The target was a protein kinase domain-containing protein from Pentapetalae.

Target sequence: MDTYSFGVVLIELVTGKEAVYKQDGEEVLLAEAVFSAMEGGNVEAKLGCLIEPNLQAKNKMEFALCIIKLSLACLLQEPESRPSMAEVVSSLLKIQLDVQRSEPFFWNGFV

Starting nanobody, numbered sequentially like the target: QVQLQESGGGLVQPGGSLRLSCAASGRTFSDYNMSWFRQAPGKEREFVATARWSDGRTFYADSVQGRFTVSRDNAKNTVYLQMNSLKPEDTAVYYCAIGPFGGRRFLFDYWGQGTQVTVSS

In silico complex, binder last:
Amino acid sequence: MDTYSFGVVLIELVTGKEAVYKQDGEEVLLAEAVFSAMEGGNVEAKLGCLIEPNLQAKNKMEFALCIIKLSLACLLQEPESRPSMAEVVSSLLKIQLDVQRSEPFFWNGFV
Amino acid sequence: QVQLQESGGGLVQPGGSLRLSCAASGRTFSDYNMSWFRQAPGKEREFVATARWSDGRTFYADSVQGRFTVSRDNAKNTVYLQMNSLKPEDTAVYYCAIGPFGGRRFLFDYWGQGTQVTVSS
Repeated sequence: MDTYSFGVVLIELVTGKEAVYKQDGEEVLLAEAVFSAMEGGNVEAKLGCLIEPNLQAKNKMEFALCIIKLSLACLLQEPESRPSMAEVVSSLLKIQLDVQRSEPFFWNGFV
Repeated sequence: QVQLQESGGGLVQPGGSLRLSCAASGRTFSDYNMSWFRQAPGKEREFVATARWSDGRTFYADSVQGRFTVSRDNAKNTVYLQMNSLKPEDTAVYYCAIGPFGGRRFLFDYWGQGTQVTVSS
């Protein structure tokens, strides 16, 4: 499995949506919707509409955000910009540690 | 408790040089990407340079390629930006950014307060 395909799996898991899904009768590209949410204003509100509801409990939302960042890094259009598998593994370990610590800086990075 | 502190900014004439430093504290960042961004008045914050942890490669915005050099010292938990041949267009607040990935601004978890660089006769 290459890094891009891994990113697709992760983003589908965190959102509970397929890579292409329907909303209000229109086709939506999941990765584009999540990229737009992360790069625009009102990130927390927009992600609340995209992230699987079971992951939106207070102690799980930081985990979901970390997984979203990892998935989007894997889905960058330029292959050279995507993480290597060493970076992916390292990121997963960091996410595990951050969940144990409940790091608040993830939200501060979107201002 | 993570803190990033930039230093080394100032006023310099066109053609001059400055060296920026960013000392990180609160945790070890040897397995994180360390990057520089800048923001000129009235403009969006833009990528400048990154030092990738996994393979040691460095990447630069086209506007600074060949003039700026990013480096890092993992033992000191510090990233540097050597800026040569400075132009008035390089005037901005320079920010240190640290994260597990590069590419987009939102992928960086930690940001410094910024240091002003002014290039003016």

All structures and binding outcomes here came from computational predictions of the interface, and none was tested experimentally.

The first candidate was Asp31→Arg/Leu107→Asn. Binder Asp31 had formed a salt bridge and a backbone hydrogen bond with target Lys94, while Leu107 lay against target Lys69 and Ala73. The pair was predicted to diminish binding sharply, and the starting design remained the baseline. No reliable binding pose emerged. Arginine may have repelled the lysine, and polar asparagine may have covered the nonpolar surface at Ala73 poorly.

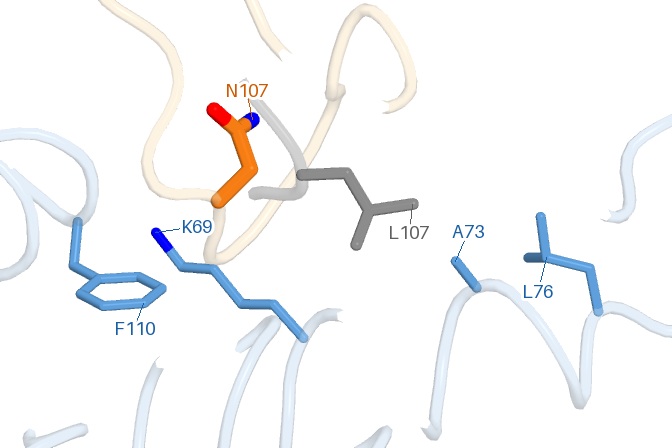
Leu107→Asn is overlaid on the earlier pose near target Lys69, Ala73 and Leu76, with the old side chain gray, the new one orange and target residues blue. Each close-up shows one of several predicted models, with close polar atoms joined by dashes; the text goes by what most predictions agree on, which may be fewer bonds.

Next came Tyr32→Ser/Arg57→Asn/Phe101→Leu. Tyr32 had rested on target Lys94, Arg57 had paired with target Glu80, and Phe101 had sat among target Leu70, Ala73, Pro83 and Ser91. These edits were computed to be unfavorable and were dropped. Ser32 only grazed the lysine, Asn57 had no lasting contact, and Leu101 no longer reached Ser91. The smaller side chains probably left the interface less filled.

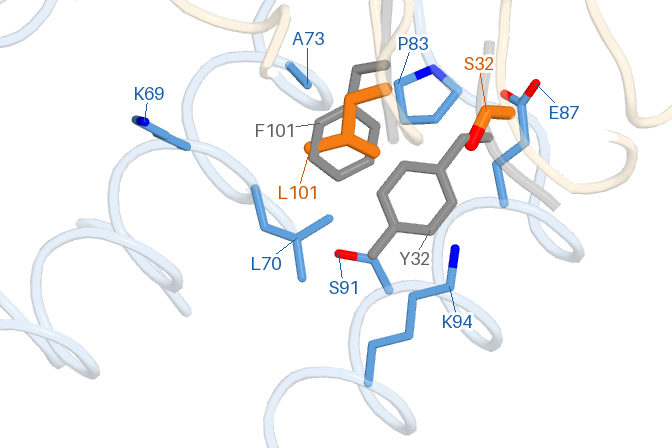
Phe101→Leu and Tyr32→Ser are shown with target Leu70, Ala73, Pro83, Ser91 and Lys94.

Tyr32→Ala/Arg104→Phe/Asp109→Met replaced the ring on target Lys94, an arginine that paired with target Glu39 and touched Leu76, and an aspartate that paired with target Lys69. The candidate was predicted to diminish binding greatly and was set aside. Its placement on the target was uncertain. Losing ring packing and charge pairing together was a plausible cause, though no single edit could be blamed.

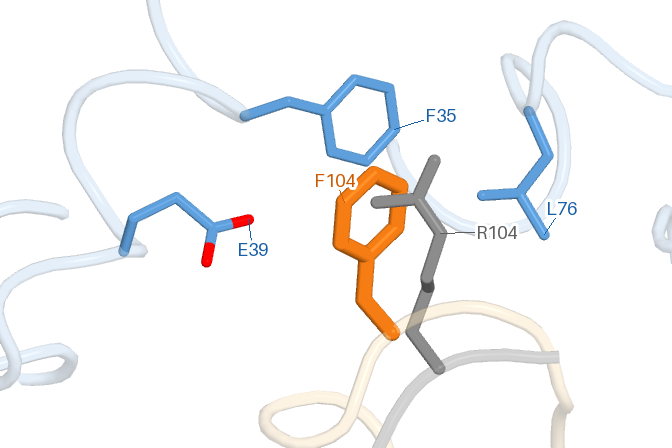
Arg104→Phe is shown near target Phe35, Glu39 and Leu76.

In Trp53→Lys/Phe101→Trp, the original tryptophan had covered target Ala86, Glu87 and Ser90, and the phenylalanine had occupied the patch around target Leu70 and Pro83. The result was computed to be strongly unfavorable, so the baseline stood. The model found no dependable pose. Lysine could in principle pair with Glu87 but lacked a broad ring face, and tryptophan may have been too bulky at 101.

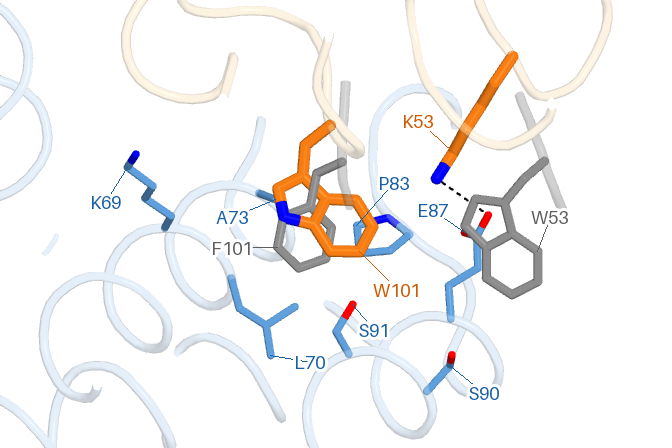
Phe101→Trp and Trp53→Lys are shown with target Leu70, Pro83, Glu87 and Ser90.

Asn33→Tyr/Arg52→Met/Phe106→Trp followed. Asn33 had scarcely reached target Glu87, Arg52 had touched that glutamate and hydrogen-bonded to the backbone of target Glu80, and Phe106 had nestled against target Phe35, Met38, Glu39 and Leu72. The combination was predicted to boost binding and became the baseline. Tyr33 packed against Pro83 and Glu87 and hydrogen-bonded to the latter, while Met52 settled on target Ser81. Trp106 kept the old packing and added a hydrogen bond to Glu39 and a backbone one to target Lys69. Rings that could both pack and donate hydrogen bonds apparently suited these partly polar surfaces, even though binder Arg57 and Asp109 lost their salt bridges.

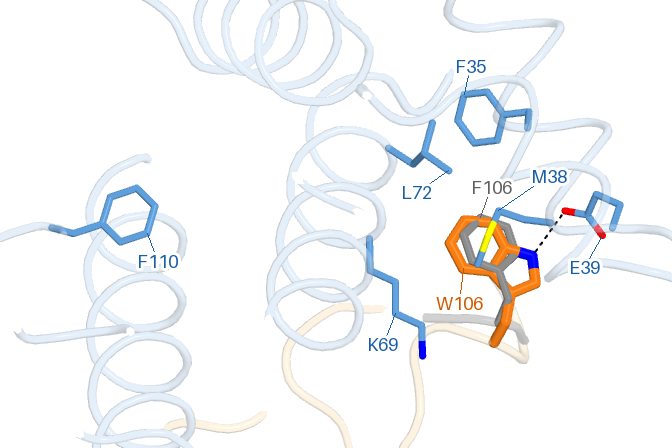
Phe106→Trp is shown among target Phe35, Met38, Glu39, Lys69 and Leu72.

The next candidate was Trp53→Tyr/Arg105→Tyr. Trp53 had lain across target Glu87 and Ser90, with a backbone hydrogen bond to the glutamate, whereas Arg105 had no consistent partner. The edits were computed to be favorable, and both entered the baseline. Tyr53 preserved those contacts and added hydrogen bonds to Ser90 and the Glu87 backbone. Tyr105 only brushed target Met38, Glu39 and Gly40. The new bonds at 53 offered the likelier explanation, although that edit was not tried alone.

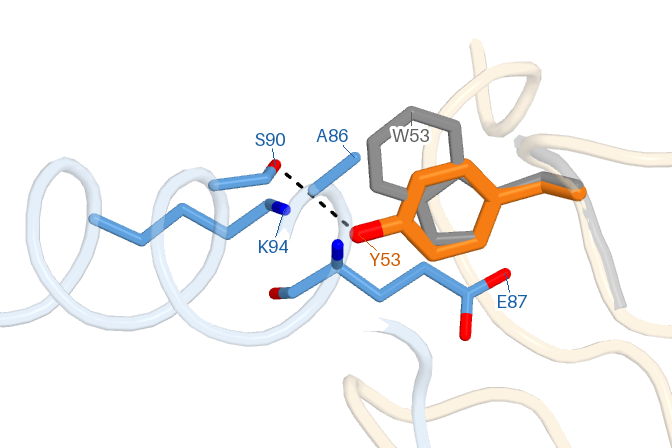
Trp53→Tyr is shown beside target Ala86, Glu87, Ser90 and Lys94.

Pro100→Leu/Gly102→Phe altered the binder's CDR3 loop on either side of Phe101. The proline had made only glancing contact with target Ser91, and the glycine with target Leu76. A steep drop in binding was predicted, and neither edit was kept. No trustworthy pose was obtained. Proline restricts the backbone and glycine permits unusual turns, so these residues may have mattered for the loop's shape.

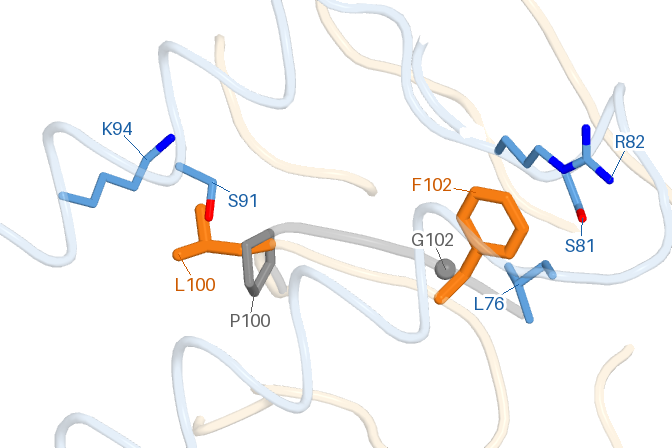
Gly102→Phe and Pro100→Leu are overlaid on the earlier pose near target Leu76, Ser81 and Ser91.

Leu107→Phe/Phe108→Met changed the leucine resting on target Lys69 and Ala73, along with a neighbor that had no stable target contact. This candidate was predicted to boost binding and took over as the baseline. Phe107 retained both contacts and extended to target Leu76, which binder Arg104 ceased to pack against. Binder Phe101 also reached Lys69, while Met108 stayed off the target. Fuller coverage of a nonpolar patch probably helped, though an indirect effect of Met108 remained possible.

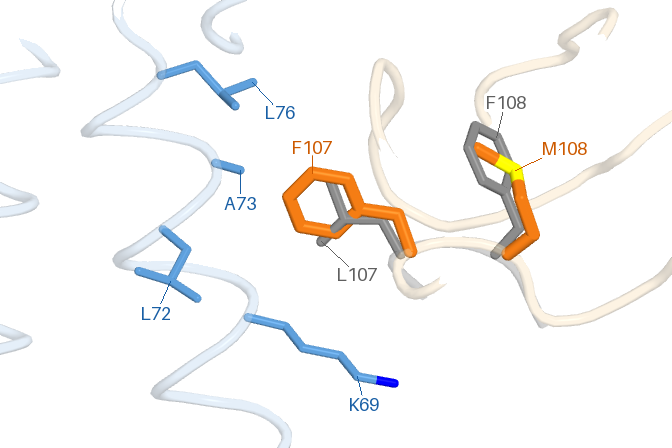
Leu107→Phe and Phe108→Met are shown with target Lys69, Leu72, Ala73 and Leu76.

Tyr53→Asp/Asp55→Asn came next. Tyr53 had packed and hydrogen-bonded with target Glu87 and Ser90, and Asp55 had sat close to the like charge of Glu87. The pair was computed to be highly unfavorable and was discarded. Asn55 removed a negative charge and made no persistent contact, but Asp53 placed a new one by the same glutamate and gave up the tyrosine's interactions. Binder Asp31 and Tyr32 also lost contacts with target Lys94. Repulsion and the missing ring likely outweighed any relief at 55.

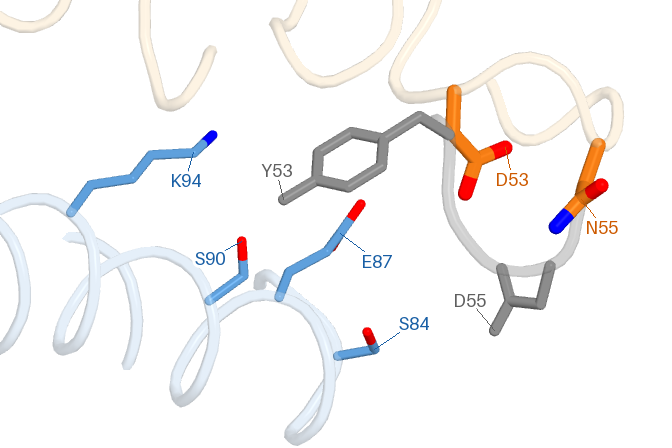
Tyr53→Asp and Asp55→Asn are shown near target Ser84, Glu87, Ser90 and Lys94.

Tyr33→Asn/Trp106→Phe/Phe107→Leu restored the starting residues at these positions. Tyr33 had bonded to target Glu87, Trp106 to target Glu39 and Lys69, and Phe107 had reached target Leu76. The reversion was predicted to diminish binding markedly, leaving the baseline intact. Asn33 hardly met Glu87, Phe106 packed without hydrogen bonds, and Leu107 fell short of Leu76. This supported the value of the larger rings as a group without ranking them.

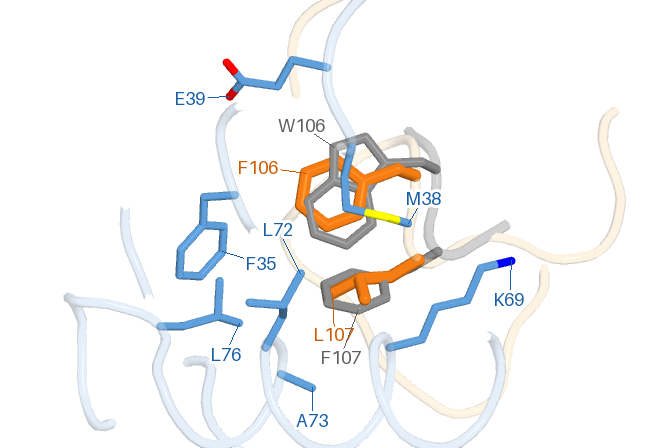
Trp106→Phe and Phe107→Leu are shown with target Phe35, Met38, Glu39, Ala73 and Leu76.

In Arg104→Phe/Trp106→Phe, the arginine had by now only skimmed target Glu39 and Leu76, while the tryptophan had packed on target Phe35, Met38 and Leu72 and bonded to Glu39. The edits were computed to be very unfavorable and were not carried forward. The binder had no well-defined pose. Both edits removed hydrogen-bond donors near Glu39, which may have left that acidic side chain without a partner.

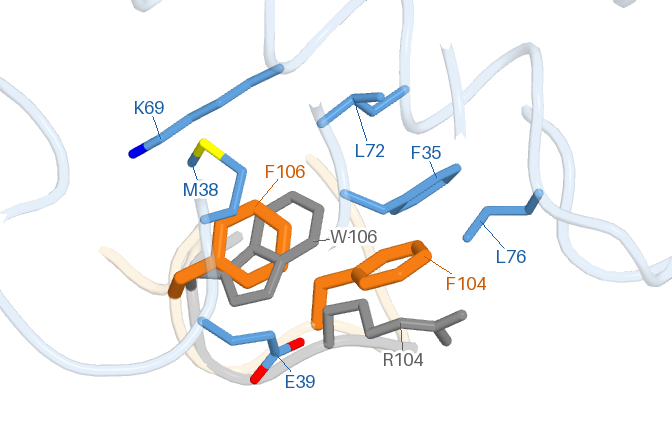
Trp106→Phe and Arg104→Phe are overlaid on the earlier pose near target Phe35, Met38, Glu39 and Leu76.

Phe101→His/Phe107→Tyr made two rings more polar. Phe101 had contacted target Lys69, Leu70, Ala73, Pro83 and Ser91, and Phe107 had covered target Lys69, Ala73 and Leu76. The candidate was predicted to diminish binding, and the baseline held. His101 hydrogen-bonded to Ser91 but lost Lys69. Tyr107 bonded to the backbone of Lys69 and Ala73 but lost Leu76. Binder Arg57 also gave up a salt bridge with target Glu87. The added hydrogen bonds seemingly did not repay the contacts surrendered.

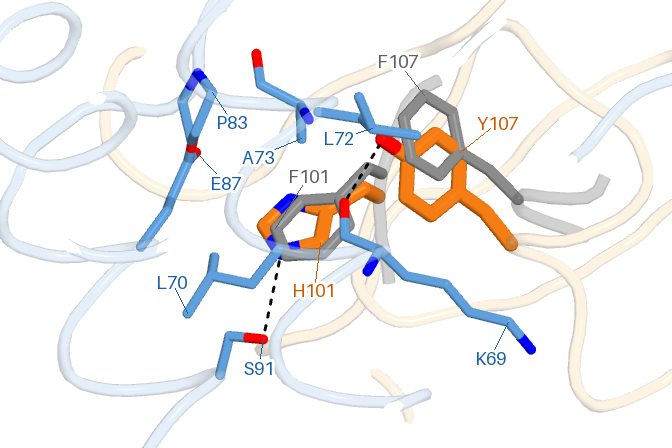
Phe101→His and Phe107→Tyr are shown with target Lys69, Leu70, Ala73, Pro83 and Ser91.

Asp31→Val/Phe59→Gly replaced the aspartate paired with target Lys94 and a ring resting on target Ser81. It was computed to be unfavorable and was dropped. Val31 kept the backbone hydrogen bond but could not form the salt bridge, binder Tyr32 slipped off Lys94, and Gly59 had no regular contact. These losses presumably outweighed a new salt bridge from binder Arg104 to target Glu78.

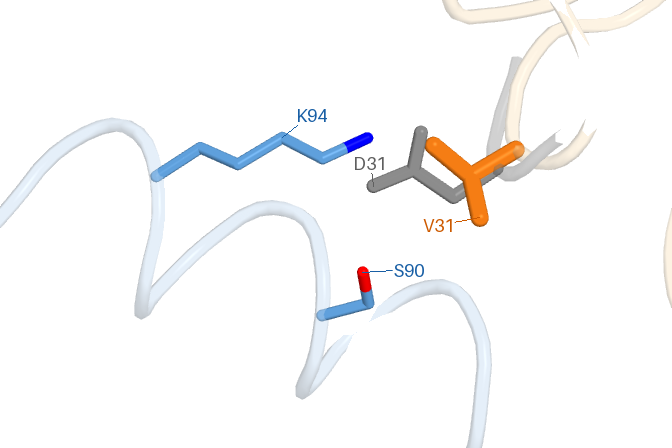
Asp31→Val is shown beside target Ser90 and Lys94.

Phe59→Leu/Trp106→Ala shrank the ring on target Ser81 and the one set against target Phe35, Met38 and Leu72. Binding was predicted to diminish, so the baseline was retained. Leu59 still touched Ser81, whereas Ala106 reached only target Met38 and Glu39 and made no hydrogen bonds. Binder Phe107 picked up Phe35 and Leu72, perhaps cushioning the loss. The decline was milder than in the reversions to Phe106, suggesting that their accompanying edits had contributed.

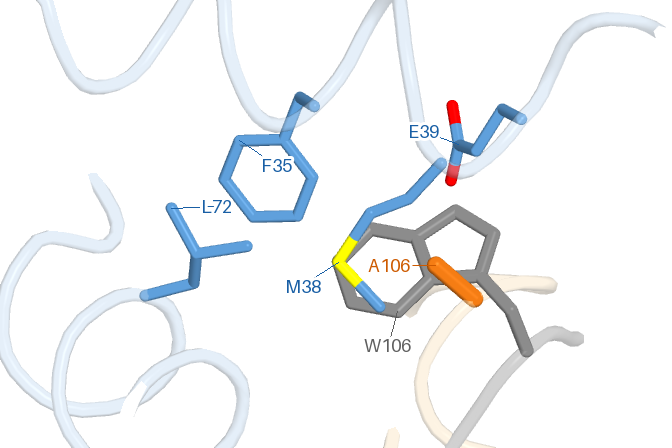
Trp106→Ala is shown with target Phe35, Met38, Glu39 and Leu72.

Tyr33→Asp/Trp106→Phe exchanged the rings that hydrogen-bonded to target Glu87 and Glu39, respectively. The pair was computed to be severely unfavorable and was not adopted. The model could not place the binder with confidence. Aspartate probably brought a repelling charge toward Glu87, while phenylalanine lacked the ring NH that could bond to Glu39.

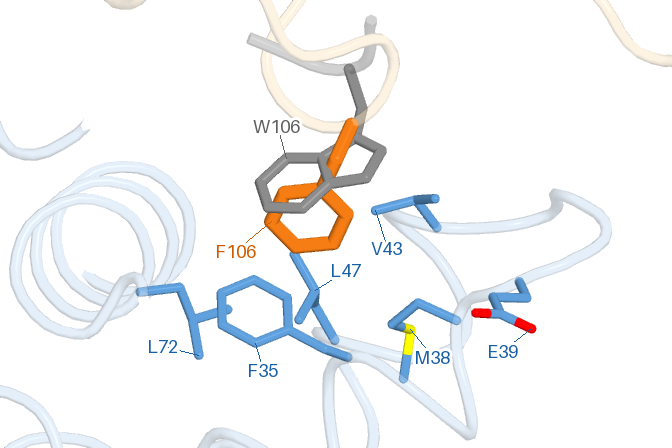
Trp106→Phe is shown near target Phe35, Met38, Glu39 and Leu72.

Gly102→Leu/Phe107→Tyr changed the glycine that lightly touched target Leu76 and the ring spanning target Lys69, Ala73 and Leu76. The edits were predicted to diminish binding substantially, and the baseline stayed. Leu102 packed on target Ser81, and Tyr107 again traded Leu76 for hydrogen bonds to the target backbone. Binder Trp106 lost its bonds to Glu39 and Lys69. A side chain at 102 may have distorted the loop, consistent with the earlier glycine replacement, though neither was tried alone.

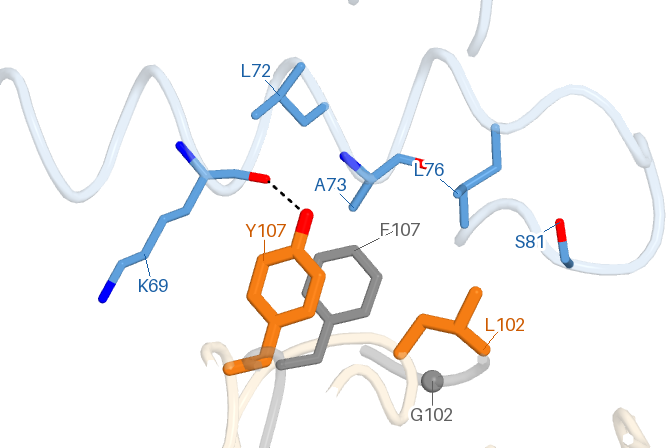
Phe107→Tyr and Gly102→Leu are shown with target Lys69, Ala73, Leu76 and Ser81.

The best design was therefore the baseline carrying Asn33→Tyr/Arg52→Met/Trp53→Tyr/Arg105→Tyr/Phe106→Trp/Leu107→Phe/Phe108→Met. It was predicted to boost binding greatly over the start, and its interface was modelled with confidence.

Final sequence: QVQLQESGGGLVQPGGSLRLSCAASGRTFSDYYMSWFRQAPGKEREFVATAMYSDGRTFYADSVQGRFTVSRDNAKNTVYLQMNSLKPEDTAVYYCAIGPFGGRYWFMDYWGQGTQVTVSS

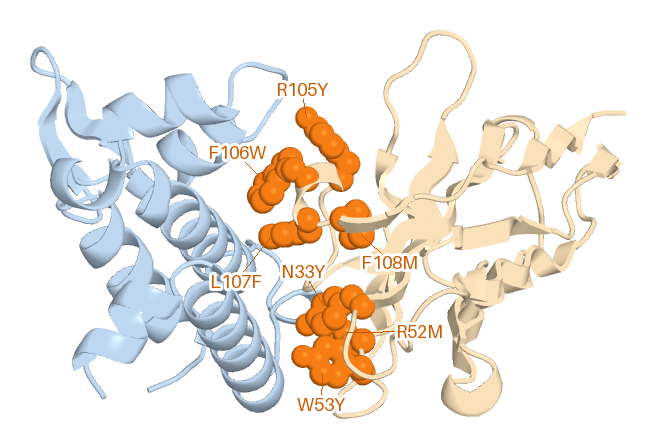
The final complex is shown with the target pale blue, the binder pale orange and side chains that differ from the start as orange spheres.

Overall, the predictions favored aromatic side chains matched to the polarity of each target patch. Nonpolar phenylalanine suited binder position 101, against target Leu70, Ala73 and Pro83, and position 107, against Lys69, Ala73 and Leu76. Binder Trp106 covered target Phe35, Met38 and Leu72 while bonding to Glu39. Around target Glu87 and Ser90, the favored binder residues were hydrogen-bonding tyrosines at 33 and 53, supported by Ser54 and Arg57. Binder Asp31 and Tyr32 supplied an opposite charge and a ring for target Lys94, while Met52 and Phe59 covered target Ser81.

The predictions argued against acidic residues at binder positions 33 and 53, losing the negative charge at 31, polar replacements at 101 or 107, shrinking Trp106, and bulky substitutes for Pro100 or Gly102. Because every candidate combined edits, each preference for a single position remained an inference.